Substitutions in a minibinder against the GAF domain of AZC_3085

The target is the GAF domain of AZC_3085, an uncharacterized protein from Azorhizobium caulinodans: DLSCLSPDLLARIADTFHLQRVSLFQVHEAEGRGIAATCVIDWRRPGLAFPAMTEGSHPPLTAAGGDPLLAQWAARRRRGETIIGRTRDLTGYLYGFFSHYGVVTFLTEPVMVHGRWWGHFCVDTPDAEHEWTAVERQAFKCIAAVLAGLL

The starting design is a helical minibinder of 65 residues: MTPKEILKEPIKKLEGGDPDPTTVIKELLKEFSPDLSDEEIEELFEFFAKNNAVQFIIDLMKDKL

A model of the two together, with the target as the first chain:
């Protein structure tokens, strides 16, 4: 039950890890056999100039023209793999999407429920040179695992 | 073992009034991080504690209490 992810709790996560945003996406089969994601939580530090990810609908990820990076990310996420990166290194649909929302440096951790890819937990910072330490990466894995246990 | 199964015992201990929730949280971190040494688990716990994030984990688990 996602109601446990209160704004106060999300703010504490953001303060702990010096983040500008904490978001949660649920994946689902889109009509027509693609994979889509819906942003179900988008906590943003006050003053962030970019749009909120929860407003409006997002198009299916695979339906965005078969972007090879999207397919690669889906395969990695299904394996439980953490994906870390910078928007400036992305291409195609992901570059456009992340740029539109002002994502600079990010970490995305898949949430696996009953062994199936449920969605992904995402965080980002405005610091283009941010490095996610091993301890921070494991902390996010633990957070995602606790979320999976509650879902 | 699924995350839900892993959470069962820690939730039960917290419900039962375990006097040392720090130990419960460290054991949980070990379960989710089996490749980390005891020293690395301590470092992870201290990272959460230094940043006031231990209560975050406790609050998430209390939704089951």
């Amino acid at each position: 039950d996602l109601s446990c992810l209160s704004p106060d709790l999300l703010a504490r996560i953001a303060d702990t890890f010096h983040l500008q945003r904490v978001s949660l996406f649920q994946v689902h089969e889109a009509e027509g056999r693609g994979i889509a994601a819906t942003c179900v939580i988008d906590w943003r530090r006050p003053g962030l100039a970019f749009p909120a990810m929860t407003e409006g609908s997002h198009p299916p990820l695979t339906a965005a023209g078969g972007d090879p990076l999207l397919a690669q990310w889906a395969a990695r996420r299904r394996r439980g793999e953490t994906i870390i990166g910078r928007t400036r290194d992305l291409t195609g649909y992901l570059y456009g999407f992340f740029s539109h929302y002002g994502v600079v440096t990010f970490l995305t951790e898949p949430v696996m429920v009953h062994g199936r890819w449920w969605g992904h937990f995402c965080v980002d910072t405005p610091d283009a040179e941010h490095e996610w330490t091993a301890v921070e990466r494991q902390a996010f894995k633990c957070i995602a695992a606790v979320l999976a246990g509650l879902l | 073992m699924t995350p839900k199964e892993i959470l069962k015992e820690p939730i039960k201990k917290l419900e039962g009034g375990d006097p040392d929730p720090t130990t419960v949280i460290k054991e949980l971190l070990k379960e989710f991080s089996p490749d980390l040494s005891d020293e690395e688990i301590e470092e992870l716990f201290e990272f959460f504690a230094k940043n006031n994030a231990v209560q975050f984990i406790i609050d998430l688990m209390k939704d089951k209490l």

The site lies mainly on two helical stretches of the target, L9 to F17 and A134 to L150. It is largely hydrophobic, with polar residues such as R12, T16 and Q138. The binder meets it with helices 2, 3 and 4 and their connecting loops.

All structures here, and all verdicts on whether binding rises, falls or holds, come from computation rather than measurement. Each variant carries substitutions in the binder and is compared with the incumbent, the best design so far.

1. L to W at position 36 is predicted to boost binding greatly. This loop leucine rests against target Q138, whereas tryptophan also reaches A134 and V135, so its broad ring plausibly buries more surface. Elsewhere, binder L7 picks up target V146 and binder F48 picks up target I143, while binder L44 leaves target V135. This variant becomes the incumbent.

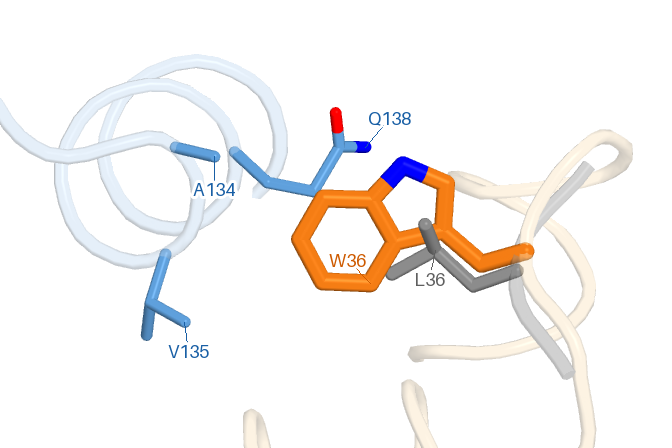
L to W at position 36, with the old side chain gray, the new one orange, and target A134, V135 and Q138 blue. Here and below, any dashes link polar atoms that lie close in one sampled model; the text follows the consensus of the predictions, so the two can differ.

2. S to T at position 33, F to V at 48 and L to S at 60 give a large predicted loss. In the incumbent, S33 hydrogen-bonds to target Q138, F48 covers target A139 and I143, and L60 meets target C4, L9 and L150. The variant cannot be placed reliably, perhaps because two hydrophobic side chains shrink at once.

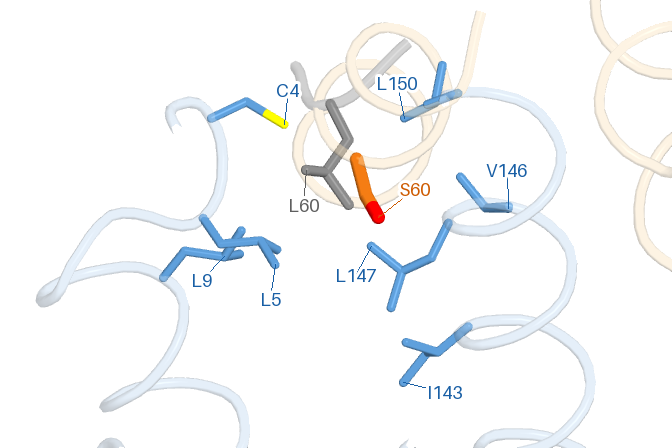
L to S at position 60, with target residues including C4, L9 and L150.

3. With L to K at position 44, N to G at 52 and F to N at 56, predicted binding is much weaker. No trustworthy complex emerges. Binder L44 had lain against target Q138 and A139, and binder F56 against target L9, I13 and I143, mostly nonpolar surfaces that probably suit polar replacements poorly. Binder N52 had made a backbone hydrogen bond with target R12.

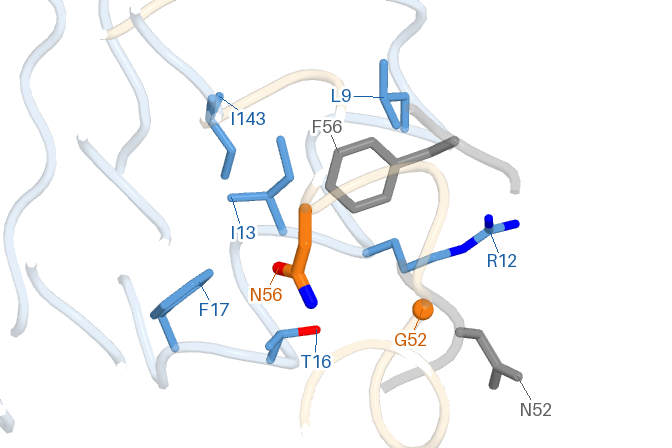
F to N at position 56 and N to G at 52, with target L9, R12, I13 and I143.

4. L to F at position 44, F to H at 48 and N to A at 51 rank far worse. All three alter helix 3, where L44 and F48 had shared target A139 and N51 had touched target T16. The new binding mode is uncertain, and no single substitution can be blamed.

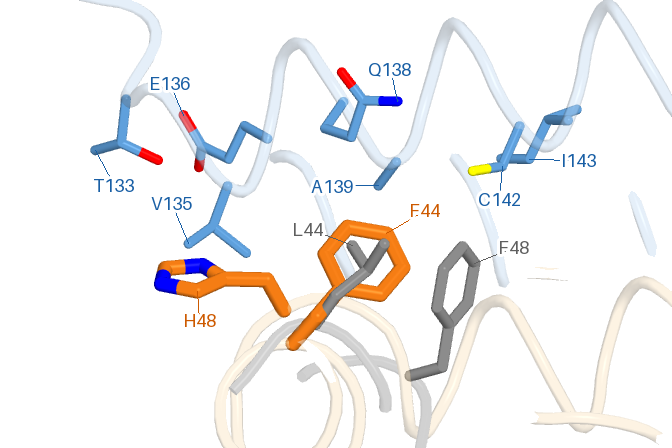
L to F at position 44 and F to H at 48, with target Q138, A139 and I143.

5. P to F at position 19 leaves predicted binding about the same. Neither loop residue keeps contact with the target, so the added ring apparently has nothing there to cover. The incumbent stays.

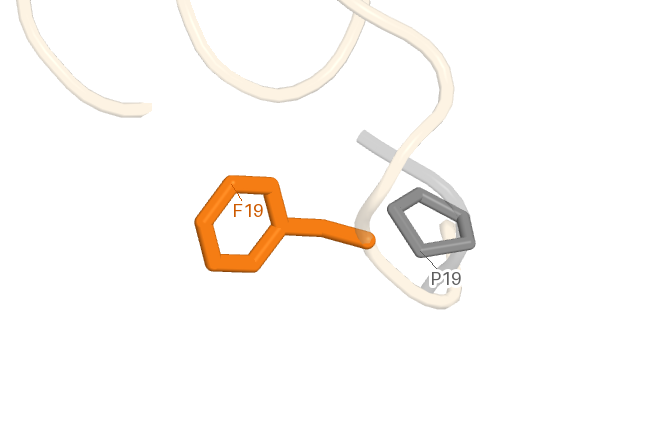
P to F at position 19, with no target residue near enough to draw.

6. For F to L at position 48, N to E at 52 and L to W at 65, predicted affinity is far lower. Binder L48 keeps target A139 but loses I143, and binder E52 only grazes target R12, without the earlier backbone hydrogen bond. The tryptophan finds no lasting partner where leucine had brushed target C4, so nothing seems to offset these losses.

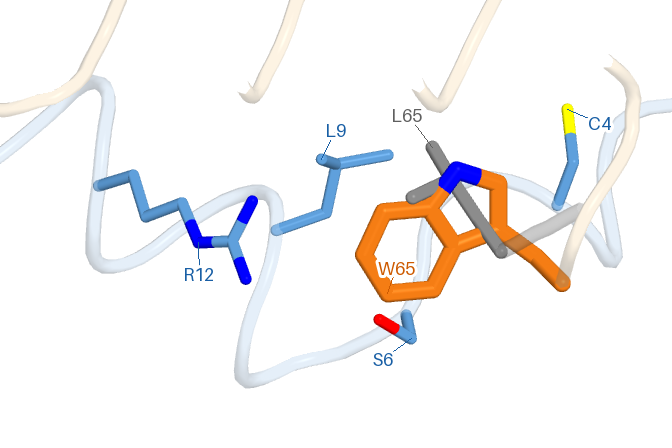
L to W at position 65, with target C4, S6, L9 and R12.

7. L to G at position 28, F to Y at 56 and L to Y at 60 are predicted to diminish binding. Glycine drops a faint contact with target V146. Binder Y56 trades target L9 for T16 and V146, while binder Y60 leaves target C4, L9 and L150 for A145. The binder shifts and sheds helix 1 contacts, possibly to accommodate the bulkier tyrosines.

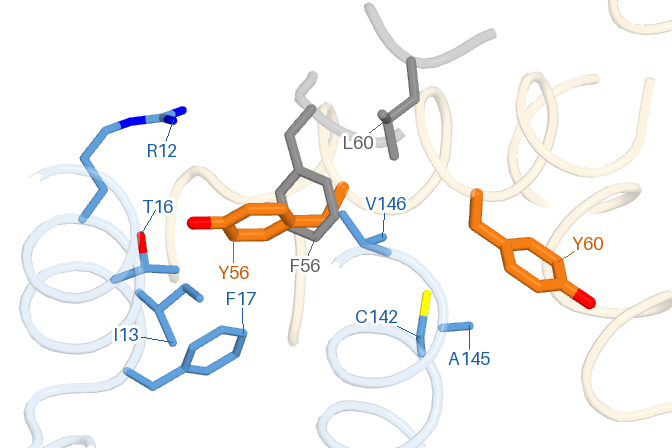
F to Y at position 56 and L to Y at 60, with target I13, T16, A145 and V146.

8. I to V at position 6, E to I at 43 and F to Y at 47 bring a predicted gain. Position 6 stays off the interface, and I43 touches target V135 less than glutamate did. Binder Y47 retains target F17, V135, E136 and A139 but loses T16. These contacts do not explain the gain. All three substitutions enter the incumbent.

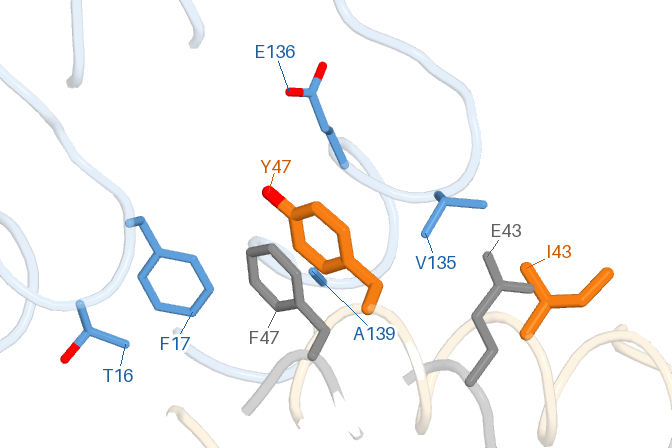
F to Y at position 47 and E to I at 43, with target F17, V135, E136 and A139.

9. The variant with L to I at position 28, Y to F at 47 and L to A at 65 ranks worse. Contacts at 28 and 47 are unchanged, position 65 loses a glancing touch on target L9, and binder L60 gains target C4. Together with variant 8, this suggests that the tyrosine hydroxyl helps, although neither variant isolates it.

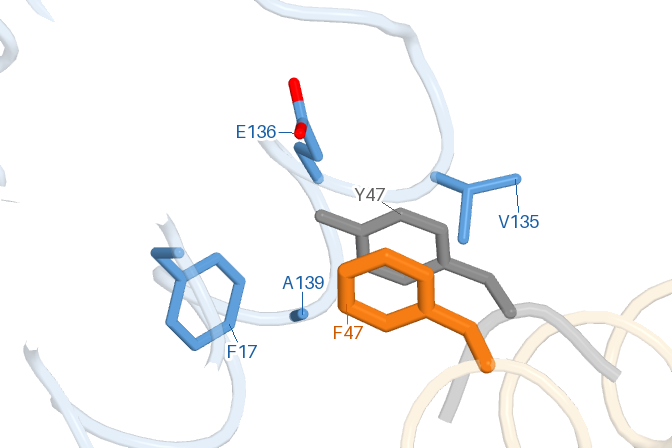
Y to F at position 47, with target F17, V135, E136 and A139.

10. L to F at position 28, S to V at 33 and F to V at 48 lower predicted affinity sharply, leaving no dependable complex. Valine cannot make the serine's side-chain hydrogen bond to target Q138. At 48, it is probably too short to span target F17, A139 and I143 as the ring did.

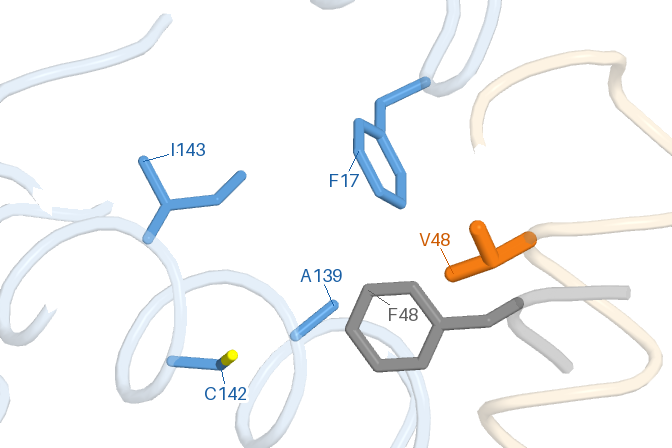
F to V at position 48, with target F17, A139, C142 and I143.

11. F to V at position 32, Y to S at 47 and L to V at 60 produce a heavy predicted loss. Each shrinks an interface side chain, including binder F32, which had covered target A145 and V146. Reduced hydrophobic burial is a likely cause, but the placement is too uncertain to show it.

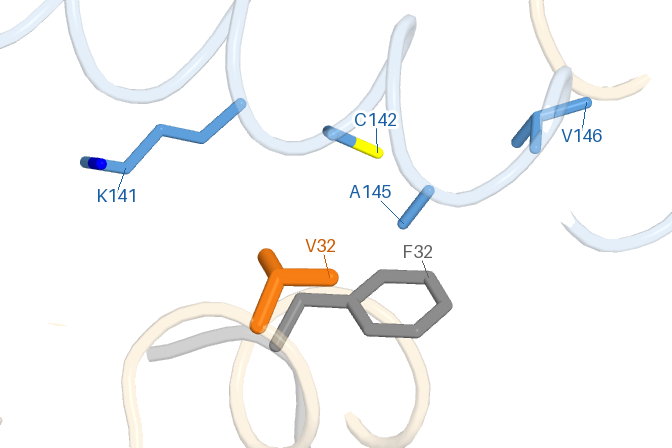
F to V at position 32, with target K141, C142, A145 and V146.

12. After Y to N at position 47, L to F at 60 and L to K at 65, predicted binding is far weaker. The binder finds no convincing fit. Asparagine removes the ring lying across target F17 and V135, and phenylalanine may crowd the leucine's place beside target L9, V146 and L150.

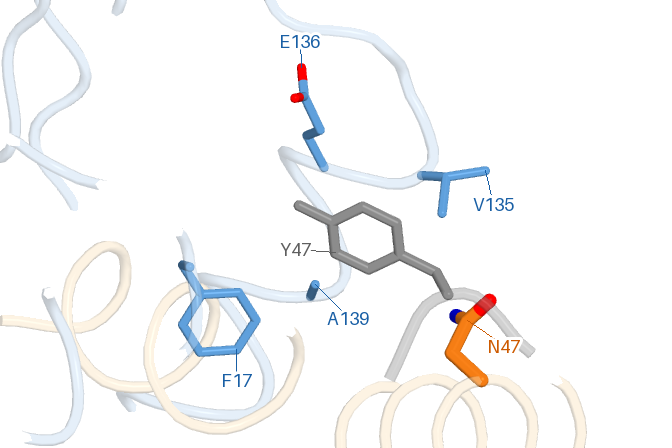
Y to N at position 47, with target F17, V135, E136 and A139.

13. F to Y at position 32 is predicted to diminish binding greatly. Tyrosine keeps the backbone hydrogen bond to target Q138 and the contacts with A145 and V146, and adds C142. Binder F56 loses target I13, while binder L60 gains target C4. These changes hardly explain so large an effect, but burying a hydroxyl on nonpolar surface may be costly.

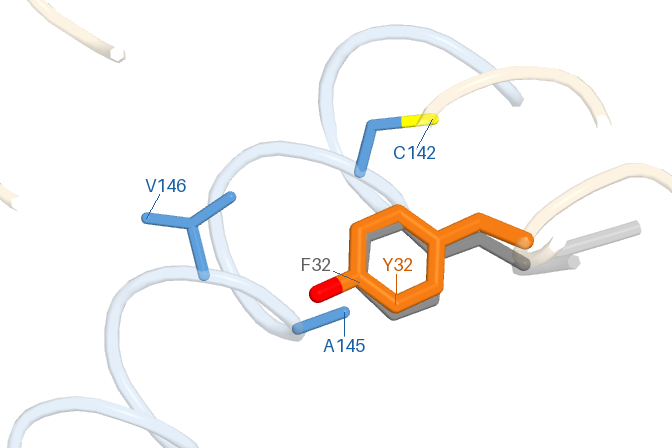
F to Y at position 32, with target C142, A145 and V146.

14. F to Q at position 48 ranks far worse, and the complex can no longer be modelled with confidence. Phenylalanine had bridged target F17, A139 and I143, joining both helical stretches. Because this substitution comes alone, it shows that the position matters, probably as a hydrophobic anchor that an amide cannot replace.

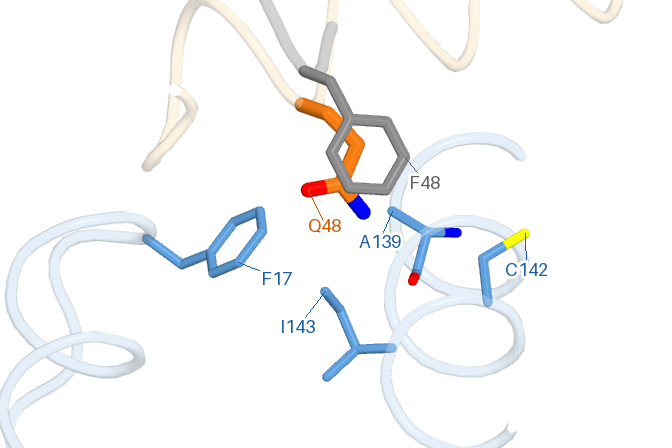
F to Q at position 48, with target F17, A139, C142 and I143.

15. With P to N at position 3, L to Q at 7 and F to Y at 32, predicted affinity is much lower. Helix 1 lets go: position 3 loses target A148, and position 7 loses target V146, G149 and L150. Binder Y32 exchanges target V146 for C142. Since that tyrosine is harmful alone, the cost of the other two is unclear.

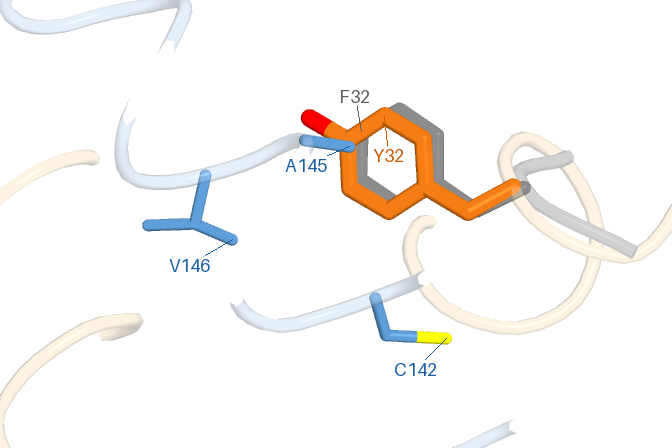
F to Y at position 32, with target C142, A145 and V146.

16. S to F at position 33 makes predicted binding weaker. The ring reaches target K141, C142 and A145, but the hydrogen bond to target Q138 disappears. The binder also moves, taking its L7 off target V146, G149 and L150. The new packing apparently fails to repay these losses.

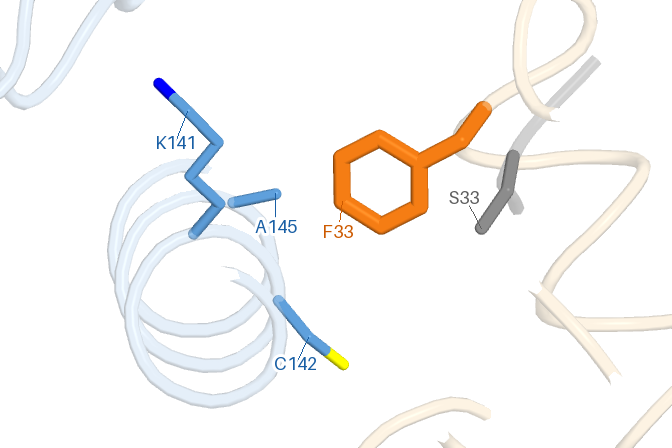
S to F at position 33, with target K141, C142 and A145.

17. F to M at position 32, S to V at 33 and Y to N at 47 cause a large predicted loss. The variant has no well-defined position on the target. Removing two interface rings along with the hydroxyl facing target Q138 plausibly weakens several attachments together.

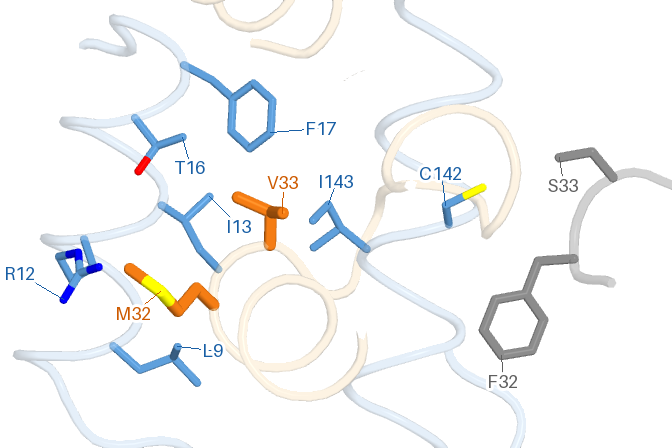
F to M at position 32 and S to V at 33, with target residues including I13, F17, C142 and I143.

18. P to N at position 3, I to E at 43 and A to L at 53 make predicted binding stronger. Binder N3 keeps target A148 and adds packing on A145 and a hydrogen bond to its backbone. The restored E43 sits more fully against target V135, and binder L53 covers target T16 and F17, which alanine only skimmed. Any of these may contribute, and all pass into the incumbent. The same asparagine appeared in variant 15, a reminder that a poor combination does not condemn each member.

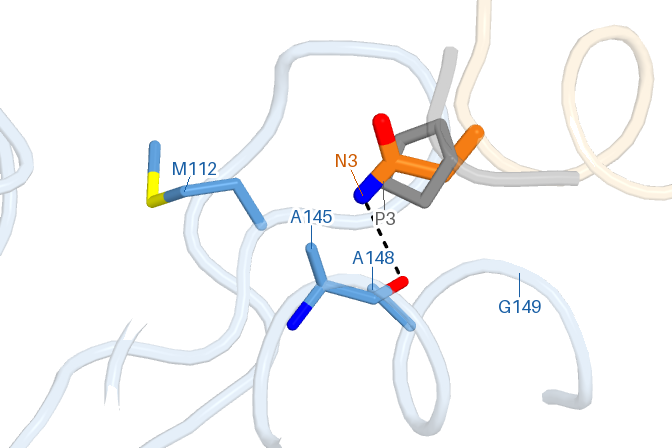
P to N at position 3, with target M112, A145, A148 and G149.

19. L to Q at position 7, N to G at 52 and L to Y at 60 rank far worse. Glutamine gives up the leucine's contacts with target V146, G149 and L150, and binder Y60 now covers those residues, leaving target C4. Position 52 still only brushes target R12. The binder shifts and its N3 hydrogen bond breaks, suggesting that helix 1 has lost its hold.

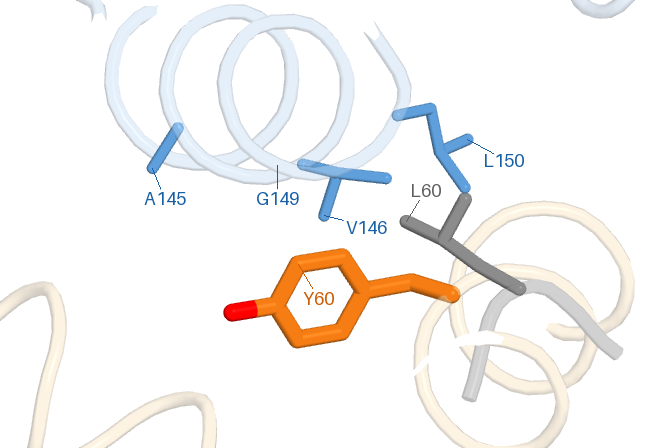
L to Y at position 60, with target A145, V146, G149 and L150.

The best design overall is variant 18, which ranks far better than the start and has a confidently predicted interface. It carries P to N at position 3, I to V at 6, L to W at 36, F to Y at 47 and A to L at 53.

Its sequence is: MTNKEVLKEPIKKLEGGDPDPTTVIKELLKEFSPDWSDEEIEELFEYFAKNNLVQFIIDLMKDKL

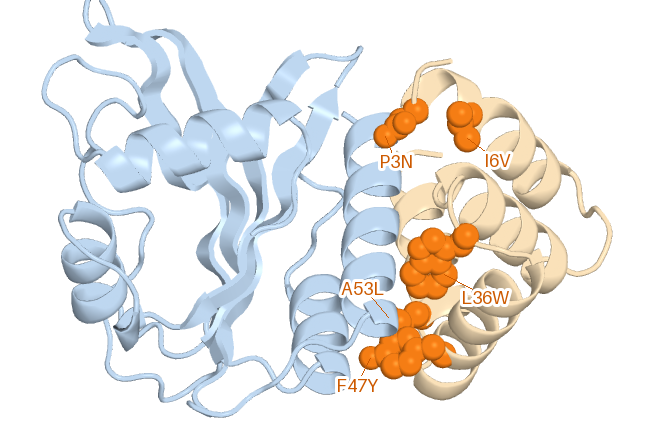
The final complex, with the target pale blue, the binder pale orange, and side chains that differ from the start as orange spheres.

Against this target, the predictions favor broad hydrophobic coverage with a few well-placed polar groups. Single substitutions give the clearest guidance: tryptophan at binder position 36 over target V135 and Q138, phenylalanine at 32 against target A145 and V146, phenylalanine at 48 over target A139, and serine at 33 to hydrogen-bond with target Q138.

Combined substitutions lend less certain support to tyrosine at binder position 47, phenylalanine at 56, leucines at 7, 53 and 60, and asparagine at 3. In the final model, binder D59 also forms a salt bridge with target R12, and binder K64 hydrogen-bonds to the backbone of target L150, though neither position is varied.

The predictions disfavor shrinking the interface aromatics or replacing them with small polar residues, adding a hydroxyl at binder position 32, and putting a bulky ring at 33. Variants with glutamine at 7 or an aromatic at 60 also rank worse, always alongside other substitutions. Extra bulk appears useful where it reaches nearby target surface without dislodging the rest of the binder.